# Side-chain replacements in a minibinder for a Halocatena DUF3006 protein

The target, a DUF3006 domain-containing protein from Halocatena (possibly one domain of it): MKERRLSYQDHEDGIATLILFENEKIIERFHKDVGELPDDAAIGDQYQPEIEDGELVAMQYDEELTKKKQKEVEDAIQRHREKRLED

The starting minibinder, 93 residues long: NKITRKDIRKIVRAFDLLMERASKGGKYKKLSEEEIDKLVDELMKEAEKVGVDLNSNEGYFEIAAMLLDMPGEEDSKIAISFFDLVYEIFVQQ

Co-folded model of the target and the binder:
């Protein structure tokens, strides 16, 4: 069972860096003109990729996965906050 | 596999750069070298206080979470990218 996510990691000089994770391991990096992303694309958005012969040919925004990852990181930050407070 | 001051500085620089790039309208103020060093010192002191394991990969993520908590409310989507970046830099090479 393969769980994949294409993560919008960063942009520099109009070029977006998209990281392909498979089972939470980095498999590949793709670069795409920021203008080819959805108009409201933001760093941290999660996509499902379509790859043909090693090329990223399409990407579909995955709102449910994005919200899941958001909750995971929020929970991690909260666990640290609770550890700091010692109770 | 011991997490050093140099590693923590690298985490802070990665955070600073990512926040700058993720900022809409240029509202994020980049950290000066003095501010980076001060923040690194604060992170090291807090890590010792709360007992972060500086000899495991978990330590990198605990420091990252600590940093995200310091400036107050953060966009949770930016936090996804930051945790992924820390993973890339220190865990999967």
């Amino acid at each position: 069972m393969k769980e994949r996510r294409l993560s919008y990691q960063d942009h520099e000089d109009g070029i977006a860096t998209l990281i392909l994770f498979e089972n939470e391991k980095i498999i590949e990096r793709f670069h795409k003109d920021v203008g080819e992303l959805p108009d409201d694309a933001a760093i941290g958005d999660q996509y499902q990729p379509e790859i043909e012969d090693g090329e990223l040919v399409a990407m579909q925004y995955d709102e449910e996965l994005t919200k899941k990852k958001q909750k995971e990181v929020e929970d991690a930050i909260q666990r640290h906050r609770e550890k700091r407070l010692e109770d | 596999n011991k997490i050093t001051r140099k590693d923590i500085r690298k985490i802070v620089r990665a955070f600073d750069l990512l926040m700058e790039r993720a900022s809409k309208g240029g509202k994020y103020k980049k950290l000066s070298e003095e501010e980076i060093d001060k923040l690194v010192d604060e992170l090291m002191k807090e890590a010792e206080k709360v007992g972060v394991d500086l000899n495991s990969n978990e330590g990198y993520f605990e420091i990252a979470a600590m940093l995200l908590d310091m400036p107050g409310e953060e966009d949770s989507k930016i936090a996804i990218s930051f945790f992924d970046l820390v993973y890339e830099i220190f865990v999967q090479q």

The site spanned the target's strands and a neighbouring helix. Binder helix 4 lay across both, meeting target Arg5, Gln9, Phe21 and Ile26 on the strands and Gln70 and Val73 on the helix. Binder helices 2 and 3 faced the basic stretch from target His80 to Arg84, while helix 1 reached target Asp10, Glu12 and Ile43.

All structures were predicted, and all changes in binding were judged from them by a computational model rather than measured. Each mutant was made from, and compared with, the best design so far, called the baseline.

1. The first mutant changed binder Leu17 to Arg, Ile78 to Ala and Ser81 to Ala. Leu17 had no regular partner, Ile78 grazed target Ile43, and Ser81 hydrogen-bonded to target Gln9. The mutant came out ahead in the prediction and became the baseline. Arg17 took over salt bridges to target Asp10 and Glu12 from binder Arg21, which gained a hydrogen bond to the backbone of target His11. Ala81 still held target Gln9 through its backbone. Better pairing with the acidic patch may have helped, although no replacement was tested alone.

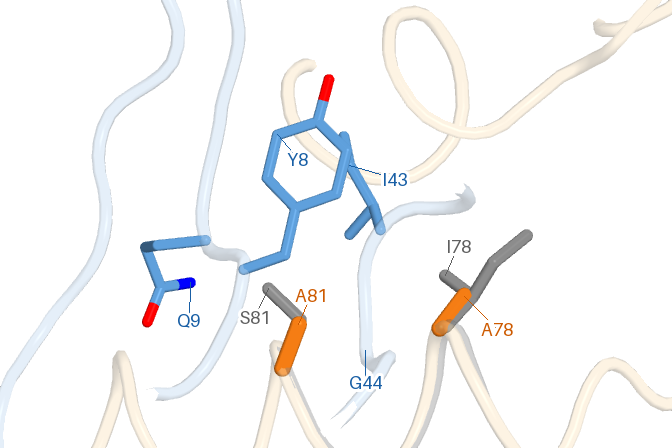
Ser81 to Ala and Ile78 to Ala near target Gln9 and Ile43, with old side chains gray, new ones orange and target residues blue. Here and below, any dashes link polar atoms that lie close in one sampled model; the description keeps to bonds found in a majority of the models.

2. Next came Ala22 to Phe, Val50 to Gln and Tyr87 to Lys. Ala22 had rested on target Ile43, Val50 had skimmed target Lys83 and Arg84, and Tyr87 had covered target Phe21 and Ile26. The modelled interaction got much weaker. Phe22 spread onto target Asp10 and His11, and Gln50 hydrogen-bonded to target His80. Lys87 paired with target Glu24 but left Ile26 and approached the positive Arg5. Repulsion there, or crowding around Phe22, could have been responsible.

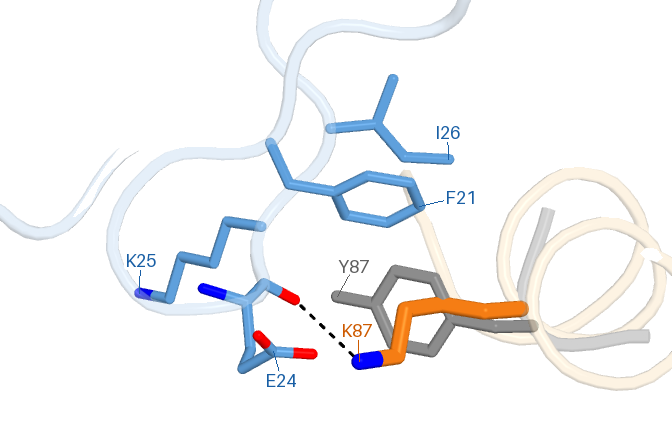
Tyr87 to Lys beside target Phe21, Glu24 and Ile26.

3. This mutant combined Leu18 to Ile, Ala65 to Tyr and Ala79 to Leu. Leu18 had contacted target Ile43, Ala65 had brushed the target helix, and Ala79 had met target Val73. By the model, binding became far less likely. The binder shifted, and of the new residues only Ile18 kept a partner. The larger side chains probably did not fit where the alanines had been.

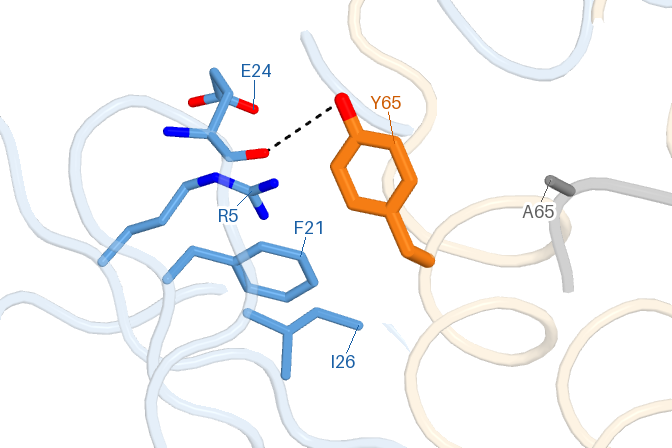
Ala65 to Tyr, with the designs superimposed, and target Arg5, Phe21, Glu24 and Ile26.

4. The replacements were Arg21 to Ile, Ala22 to Leu and Glu46 to Pro. Arg21 had engaged target His11 and Glu12, Ala22 target Ile43, and Glu46 target Arg84. The prediction put this mutant far behind. The binder moved, and all three positions lost their partners. Proline may have disturbed helix 2, since it cannot donate a backbone hydrogen bond, and leucine may have been too bulky at position 22.

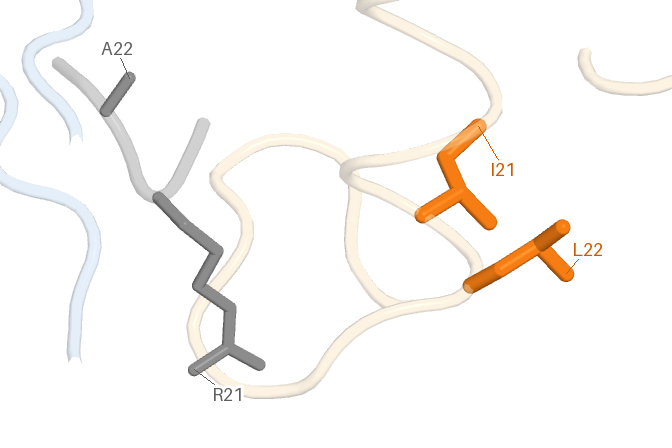
Arg21 to Ile and Ala22 to Leu, with the designs superimposed.

5. Here binder Glu74 to Tyr accompanied Glu88 to Gln and Gln92 to Ile. Glu74 had lacked a partner, Glu88 had formed a salt bridge with target Arg29, and Gln92 had hydrogen-bonded to the backbone of target Ile26. Predicted binding was about the same, so the baseline stayed. Tyr74 lay against target Glu74 and Ile77, Gln88 hydrogen-bonded to target Gln9 and Arg29, and Ile92 touched target Ile26. The new contacts perhaps offset those lost.

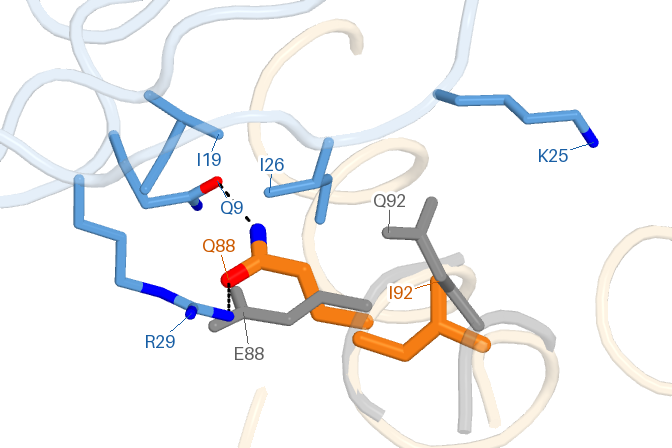
Glu88 to Gln and Gln92 to Ile near target Gln9, Ile26 and Arg29.

6. The next mutant carried Ala65 to Ser, Met66 to Ile and Gln92 to Asn. Ala65 had grazed the target helix, Met66 had leaned on target His80, and Gln92 had met target Lys25 and Ile26. The modelled interaction got weaker. Ser65 and Ile66 both touched target His80, while Asn92 lost the hydrogen bond to target Ile26. Mutant 5 had tolerated losing that bond, so its loss alone seemed an insufficient explanation.

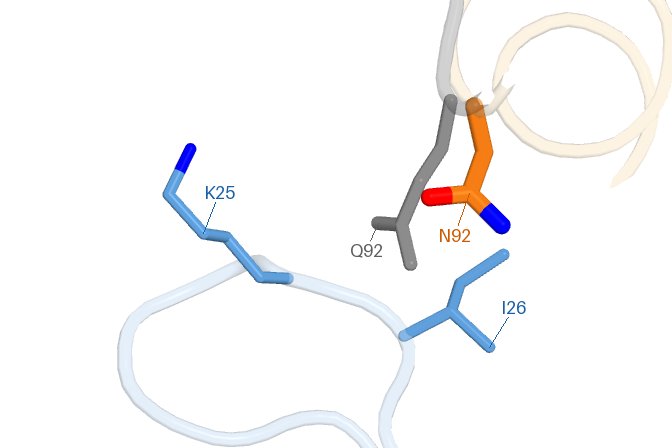
Gln92 to Asn beside target Lys25 and Ile26.

7. Binder Glu74 to Arg and Phe83 to Met were combined with Gln92 to Asn. Glu74 had made no lasting contact, Phe83 had covered target Val73, and Gln92 had held target Ile26. This mutant came out far behind in the prediction. The binder changed position, leaving Arg74 and Asn92 unpartnered and Met83 just brushing target Ile77. A flexible methionine may have been a poor substitute for the broad aromatic ring.

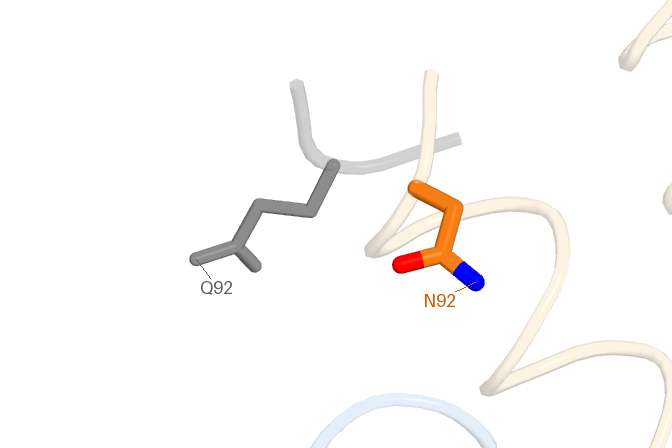
Gln92 to Asn, with the designs superimposed.

8. The replacements were Pro71 to Met, Ser76 to Lys and Ile80 to Val. Pro71 had no partner, Ser76 had touched target Gln70 and Glu74, and Ile80 target Lys69 and Gln70. The mutant was more likely to bind, by the model, and all three replacements entered the baseline. Met71 stayed off the target, Lys76 lay against target Gln70 without serine's hydrogen bond, and Val80 kept isoleucine's partners. Binder Ala65 settled onto target Ala76 and Ile77, and binder Ala81 onto target Ile43. Removing a helical proline may have helped seat helix 3, but its effect was not isolated.

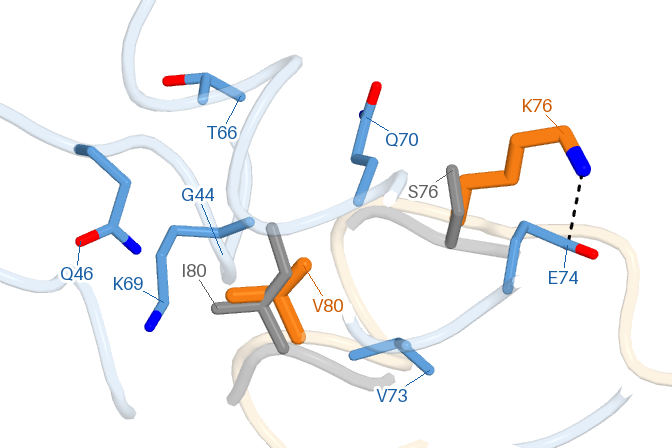
Ile80 to Val and Ser76 to Lys near target Lys69, Gln70 and Glu74.

9. Ile11 to Met, Ser23 to Asp and Leu67 to Ala altered binder residues that had no consistent contact with the target. The prediction hardly moved, and the baseline was retained. The new side chains also lacked partners, which probably explained the tolerance, although binder Lys24 now reached target Ala41 and Ala42.

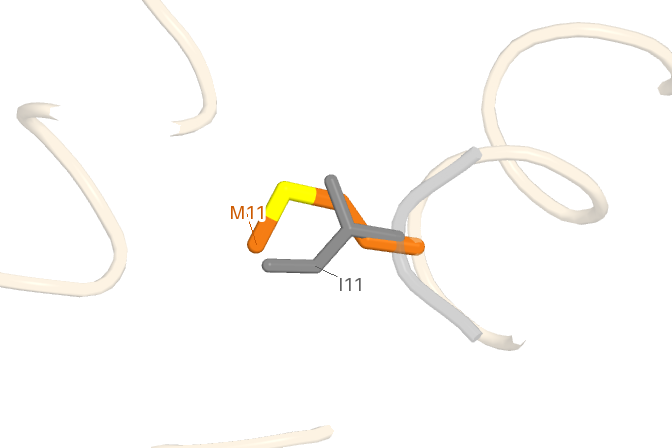
Ile11 to Met in the binder.

10. This mutant changed Val50 to Arg, Asp69 to Glu and Gln92 to Asn. Val50 had touched target Lys83 and Arg84, and Gln92 target Lys25 and Ile26. Asp69 had nestled against target Ile77 and His80 while pairing with Arg81 and Arg84. Binding became less likely, by the model. Glu69 kept the salt bridges but lost the close packing, Arg50 brought positive charge beside target Arg84, and Asn92 again lost its hydrogen bond. Looser packing and repulsion were both plausible causes.

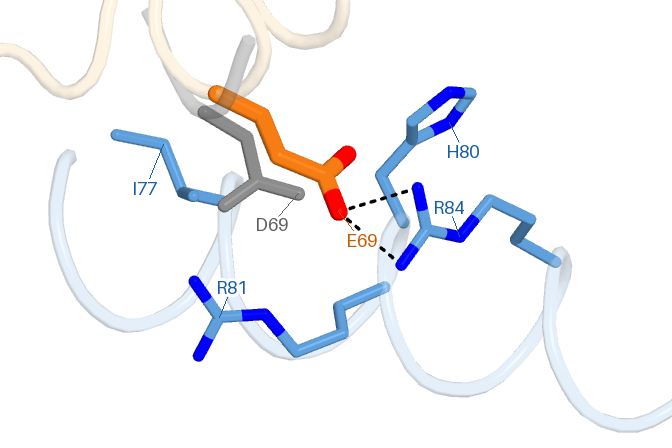
Asp69 to Glu among target Ile77, His80, Arg81 and Arg84.

11. Next were Leu18 to Val, Lys49 to Tyr and Lys77 to Thr. Leu18 had lightly touched target Gln9 and Ile43, Lys49 had skimmed target Asp87, and Lys77 had formed a salt bridge with target Asp45. The mutant came out about level in the prediction and was not kept. Val18 remained marginal, while Tyr49 hydrogen-bonded to target Asp87 and Thr77 to target Gln70, possibly compensating for the missing salt bridge.

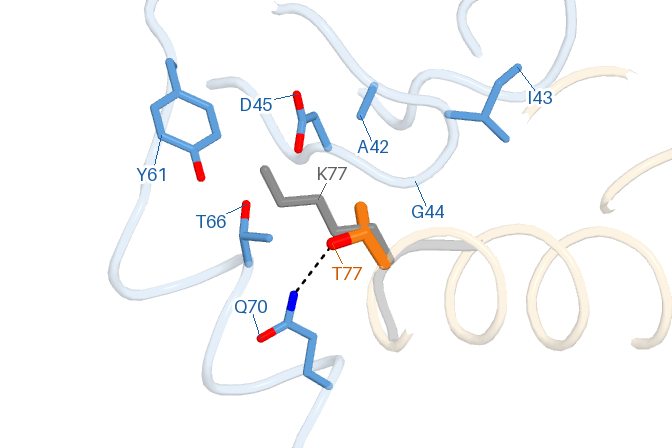
Lys77 to Thr near target Gly44, Asp45 and Gln70.

12. Ala65 to Phe, Met66 to Asn and Ala81 to Asp were made together. Ala65 had fitted against target Ala76 and Ile77, Met66 against target His80, and Ala81 against target Gln9 and Ile43. The model rated binding far less likely. It could not place the binder reliably, so new contacts could not be read. A ring or a charge in the alanines' close quarters may have prevented docking.

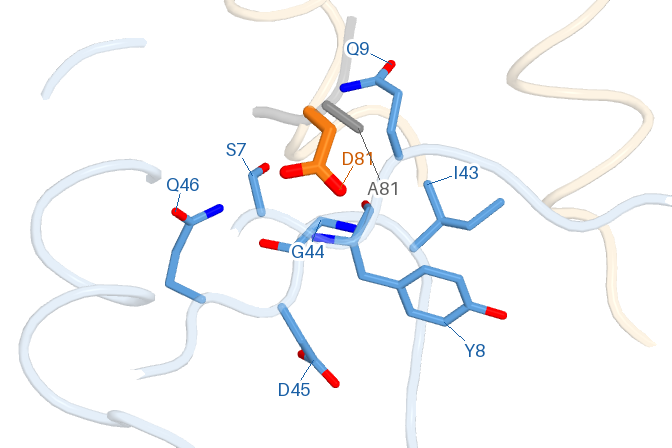
Ala81 to Asp, overlaid on the baseline, near target Gln9, Ile43 and Asp45.

13. The mutant carried Arg21 to Ile, Phe83 to Trp and Tyr87 to Phe. Arg21 had bonded to target His11 and Glu12, Phe83 had covered target Val73 and Ala76, and Tyr87 had lain on target Phe21 and Ile26 while hydrogen-bonding to the Glu24 backbone. The modelled interaction was essentially unchanged, and the baseline stood. Ile21 met target His11 and Ile43, and both new rings kept the hydrophobic partners. Aromatic packing apparently mattered more than the tyrosine hydroxyl.

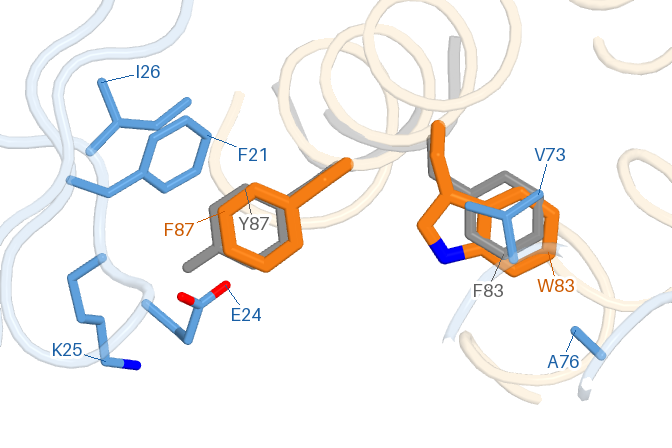
Tyr87 to Phe and Phe83 to Trp with target Phe21, Ile26, Val73 and Ala76.

14. Lys76 to Glu, Phe83 to Gln and Asp84 to Ile all fell in binder helix 4. Lys76 had touched target Gln70, and Phe83 target Val73 and Ala76. Asp84 had made a salt bridge to target Arg5 and a hydrogen bond to target Ser7. In the prediction the mutant fell far behind. No dependable arrangement of the complex emerged. Putting a polar group against hydrophobic partners, and the reverse next door, was a likely cause.

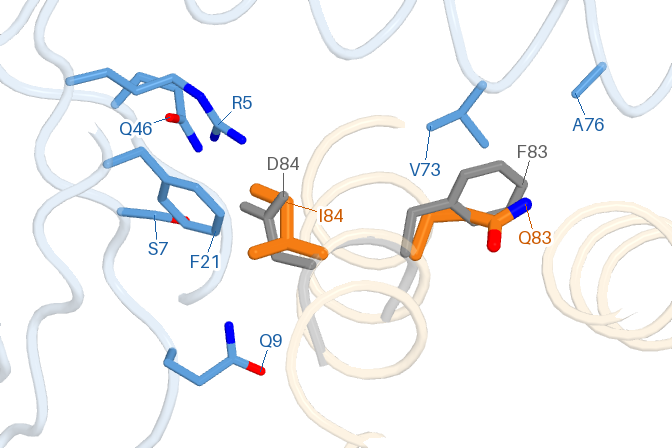
Asp84 to Ile and Phe83 to Gln, overlaid on the baseline, near target Arg5, Ser7 and Val73.

15. The replacements were Arg21 to Met, Val80 to Arg and Glu88 to Ala. Arg21 had engaged target His11 and Glu12, Val80 target Lys69 and Gln70, and Glu88 target Ile26 and Arg29. Binding was about as likely as before, by the model, and nothing was carried forward. Met21 kept its backbone hydrogen bond to target His11, while Ala88 nearly lost contact. Arg80 approached the positive target Arg5 and Lys69 but paired with target Glu72, so gains and losses may have cancelled.

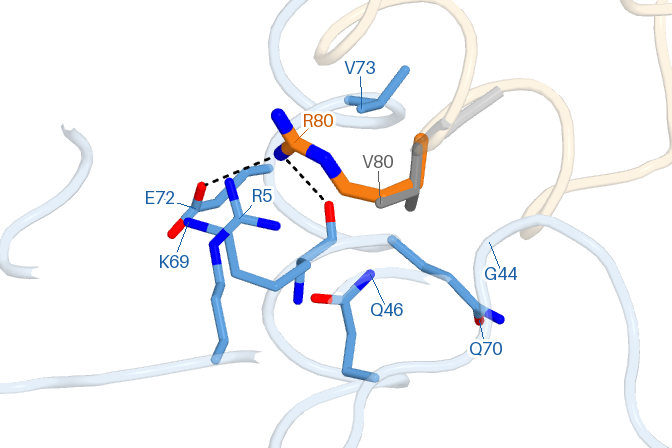
Val80 to Arg near target Arg5, Lys69 and Glu72.

16. This mutant combined Glu62 to Leu, Ala79 to Val and Phe83 to Glu. Glu62 had paired with target Lys83, Ala79 had grazed target Val73, and Phe83 had covered target Val73 and Ala76. A much weaker modelled interaction resulted. Leu62 could not form the salt bridge, and Val79 and Glu83 both touched target Val73. A carboxylate on that hydrophobic surface was probably costly, consistent with the earlier mutants that lacked a ring at position 83.

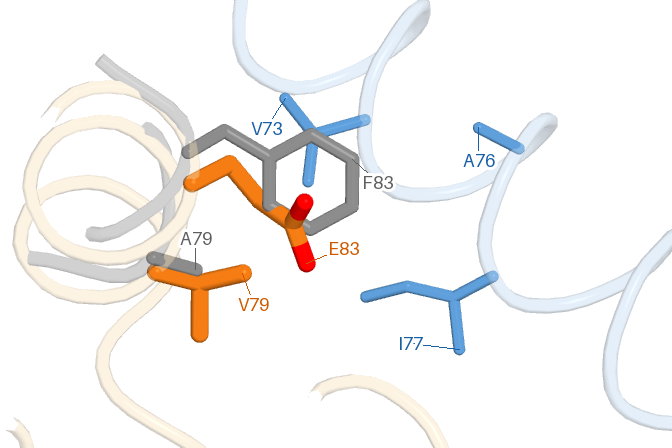
Phe83 to Glu and Ala79 to Val beside target Val73, Ala76 and Ile77.

17. Arg17 to Met and Met66 to Ala accompanied Asp84 to Ile. Arg17 had paired with target Asp10 and Glu12, Met66 had touched target His80, and Asp84 had bonded to target Arg5 and Ser7. The prediction left this mutant far behind. Met17 had no partner, Ala66 still reached target His80, and Ile84 lay against target Gln9 and Phe21. That packing evidently did not make up for the lost charge pairs.

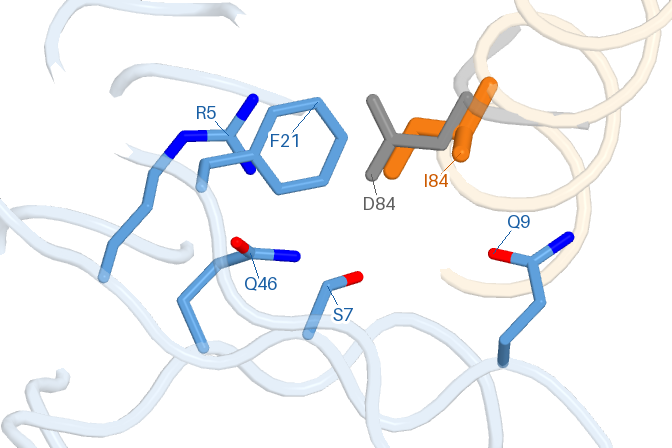
Asp84 to Ile among target Arg5, Ser7, Gln9 and Phe21.

18. The mutant changed Leu68 to Val, Lys77 to His and Asp84 to Lys. Leu68 had rested on target Ile77, while Lys77 and Asp84 had paired with target Asp45 and Arg5, respectively. It was far less likely to bind, by the model, and its placement was too uncertain to assign contacts. Lysine facing target Arg5 would have turned attraction into repulsion, though the other replacements may have contributed.

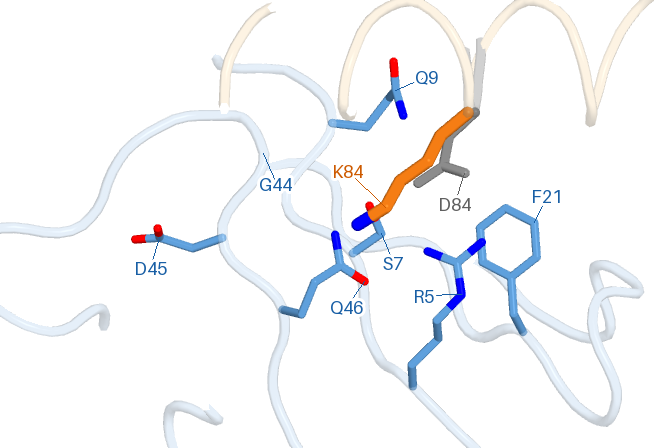
Asp84 to Lys, overlaid on the baseline, near target Arg5, Ser7 and Phe21.

The best design was mutant 8, which came out far ahead of the start in the prediction and had a confidently modelled interface. It carried Leu17 to Arg, Pro71 to Met, Ser76 to Lys, Ile78 to Ala, Ile80 to Val and Ser81 to Ala.

Its sequence: NKITRKDIRKIVRAFDRLMERASKGGKYKKLSEEEIDKLVDELMKEAEKVGVDLNSNEGYFEIAAMLLDMMGEEDKKAAVAFFDLVYEIFVQQ

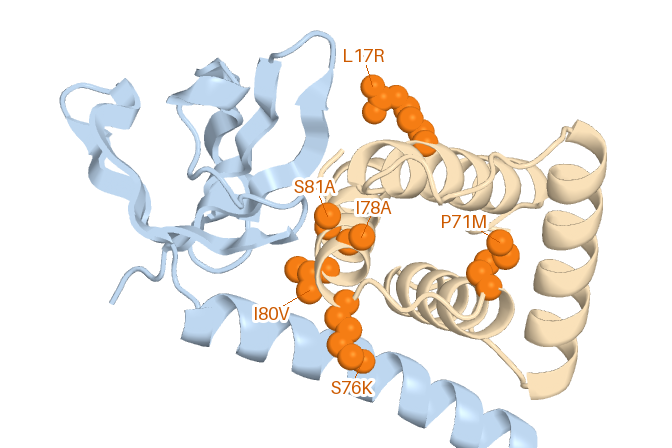
The whole final complex, with the target pale blue, the binder pale orange and side chains that differ from the start as orange spheres.

Because replacements always came in groups, the preferences at single positions remained inferences. On binder helix 4, the predictions favored Asp84 facing target Arg5 and Ser7, an aromatic ring at 83 over target Val73 and Ala76, and another at 87 against target Phe21 and Ile26. Around this core they favored complementary charges: Arg17 beside target Asp10 and Glu12, and Glu62 and Asp69 along the target's basic helix. They also favored alanine at the close-fitting binder positions 22, 65 and 81, and keeping Met66, Leu68 and Gln92, whereas positions 21, 80 and 88 accepted quite different side chains.

The changes to avoid, by the model, were bulk at those alanines, loss of either aromatic ring or of the acid at 84, asparagine at 92, and positive charge at 50, 84 or 87, where the binder faced the target's arginines.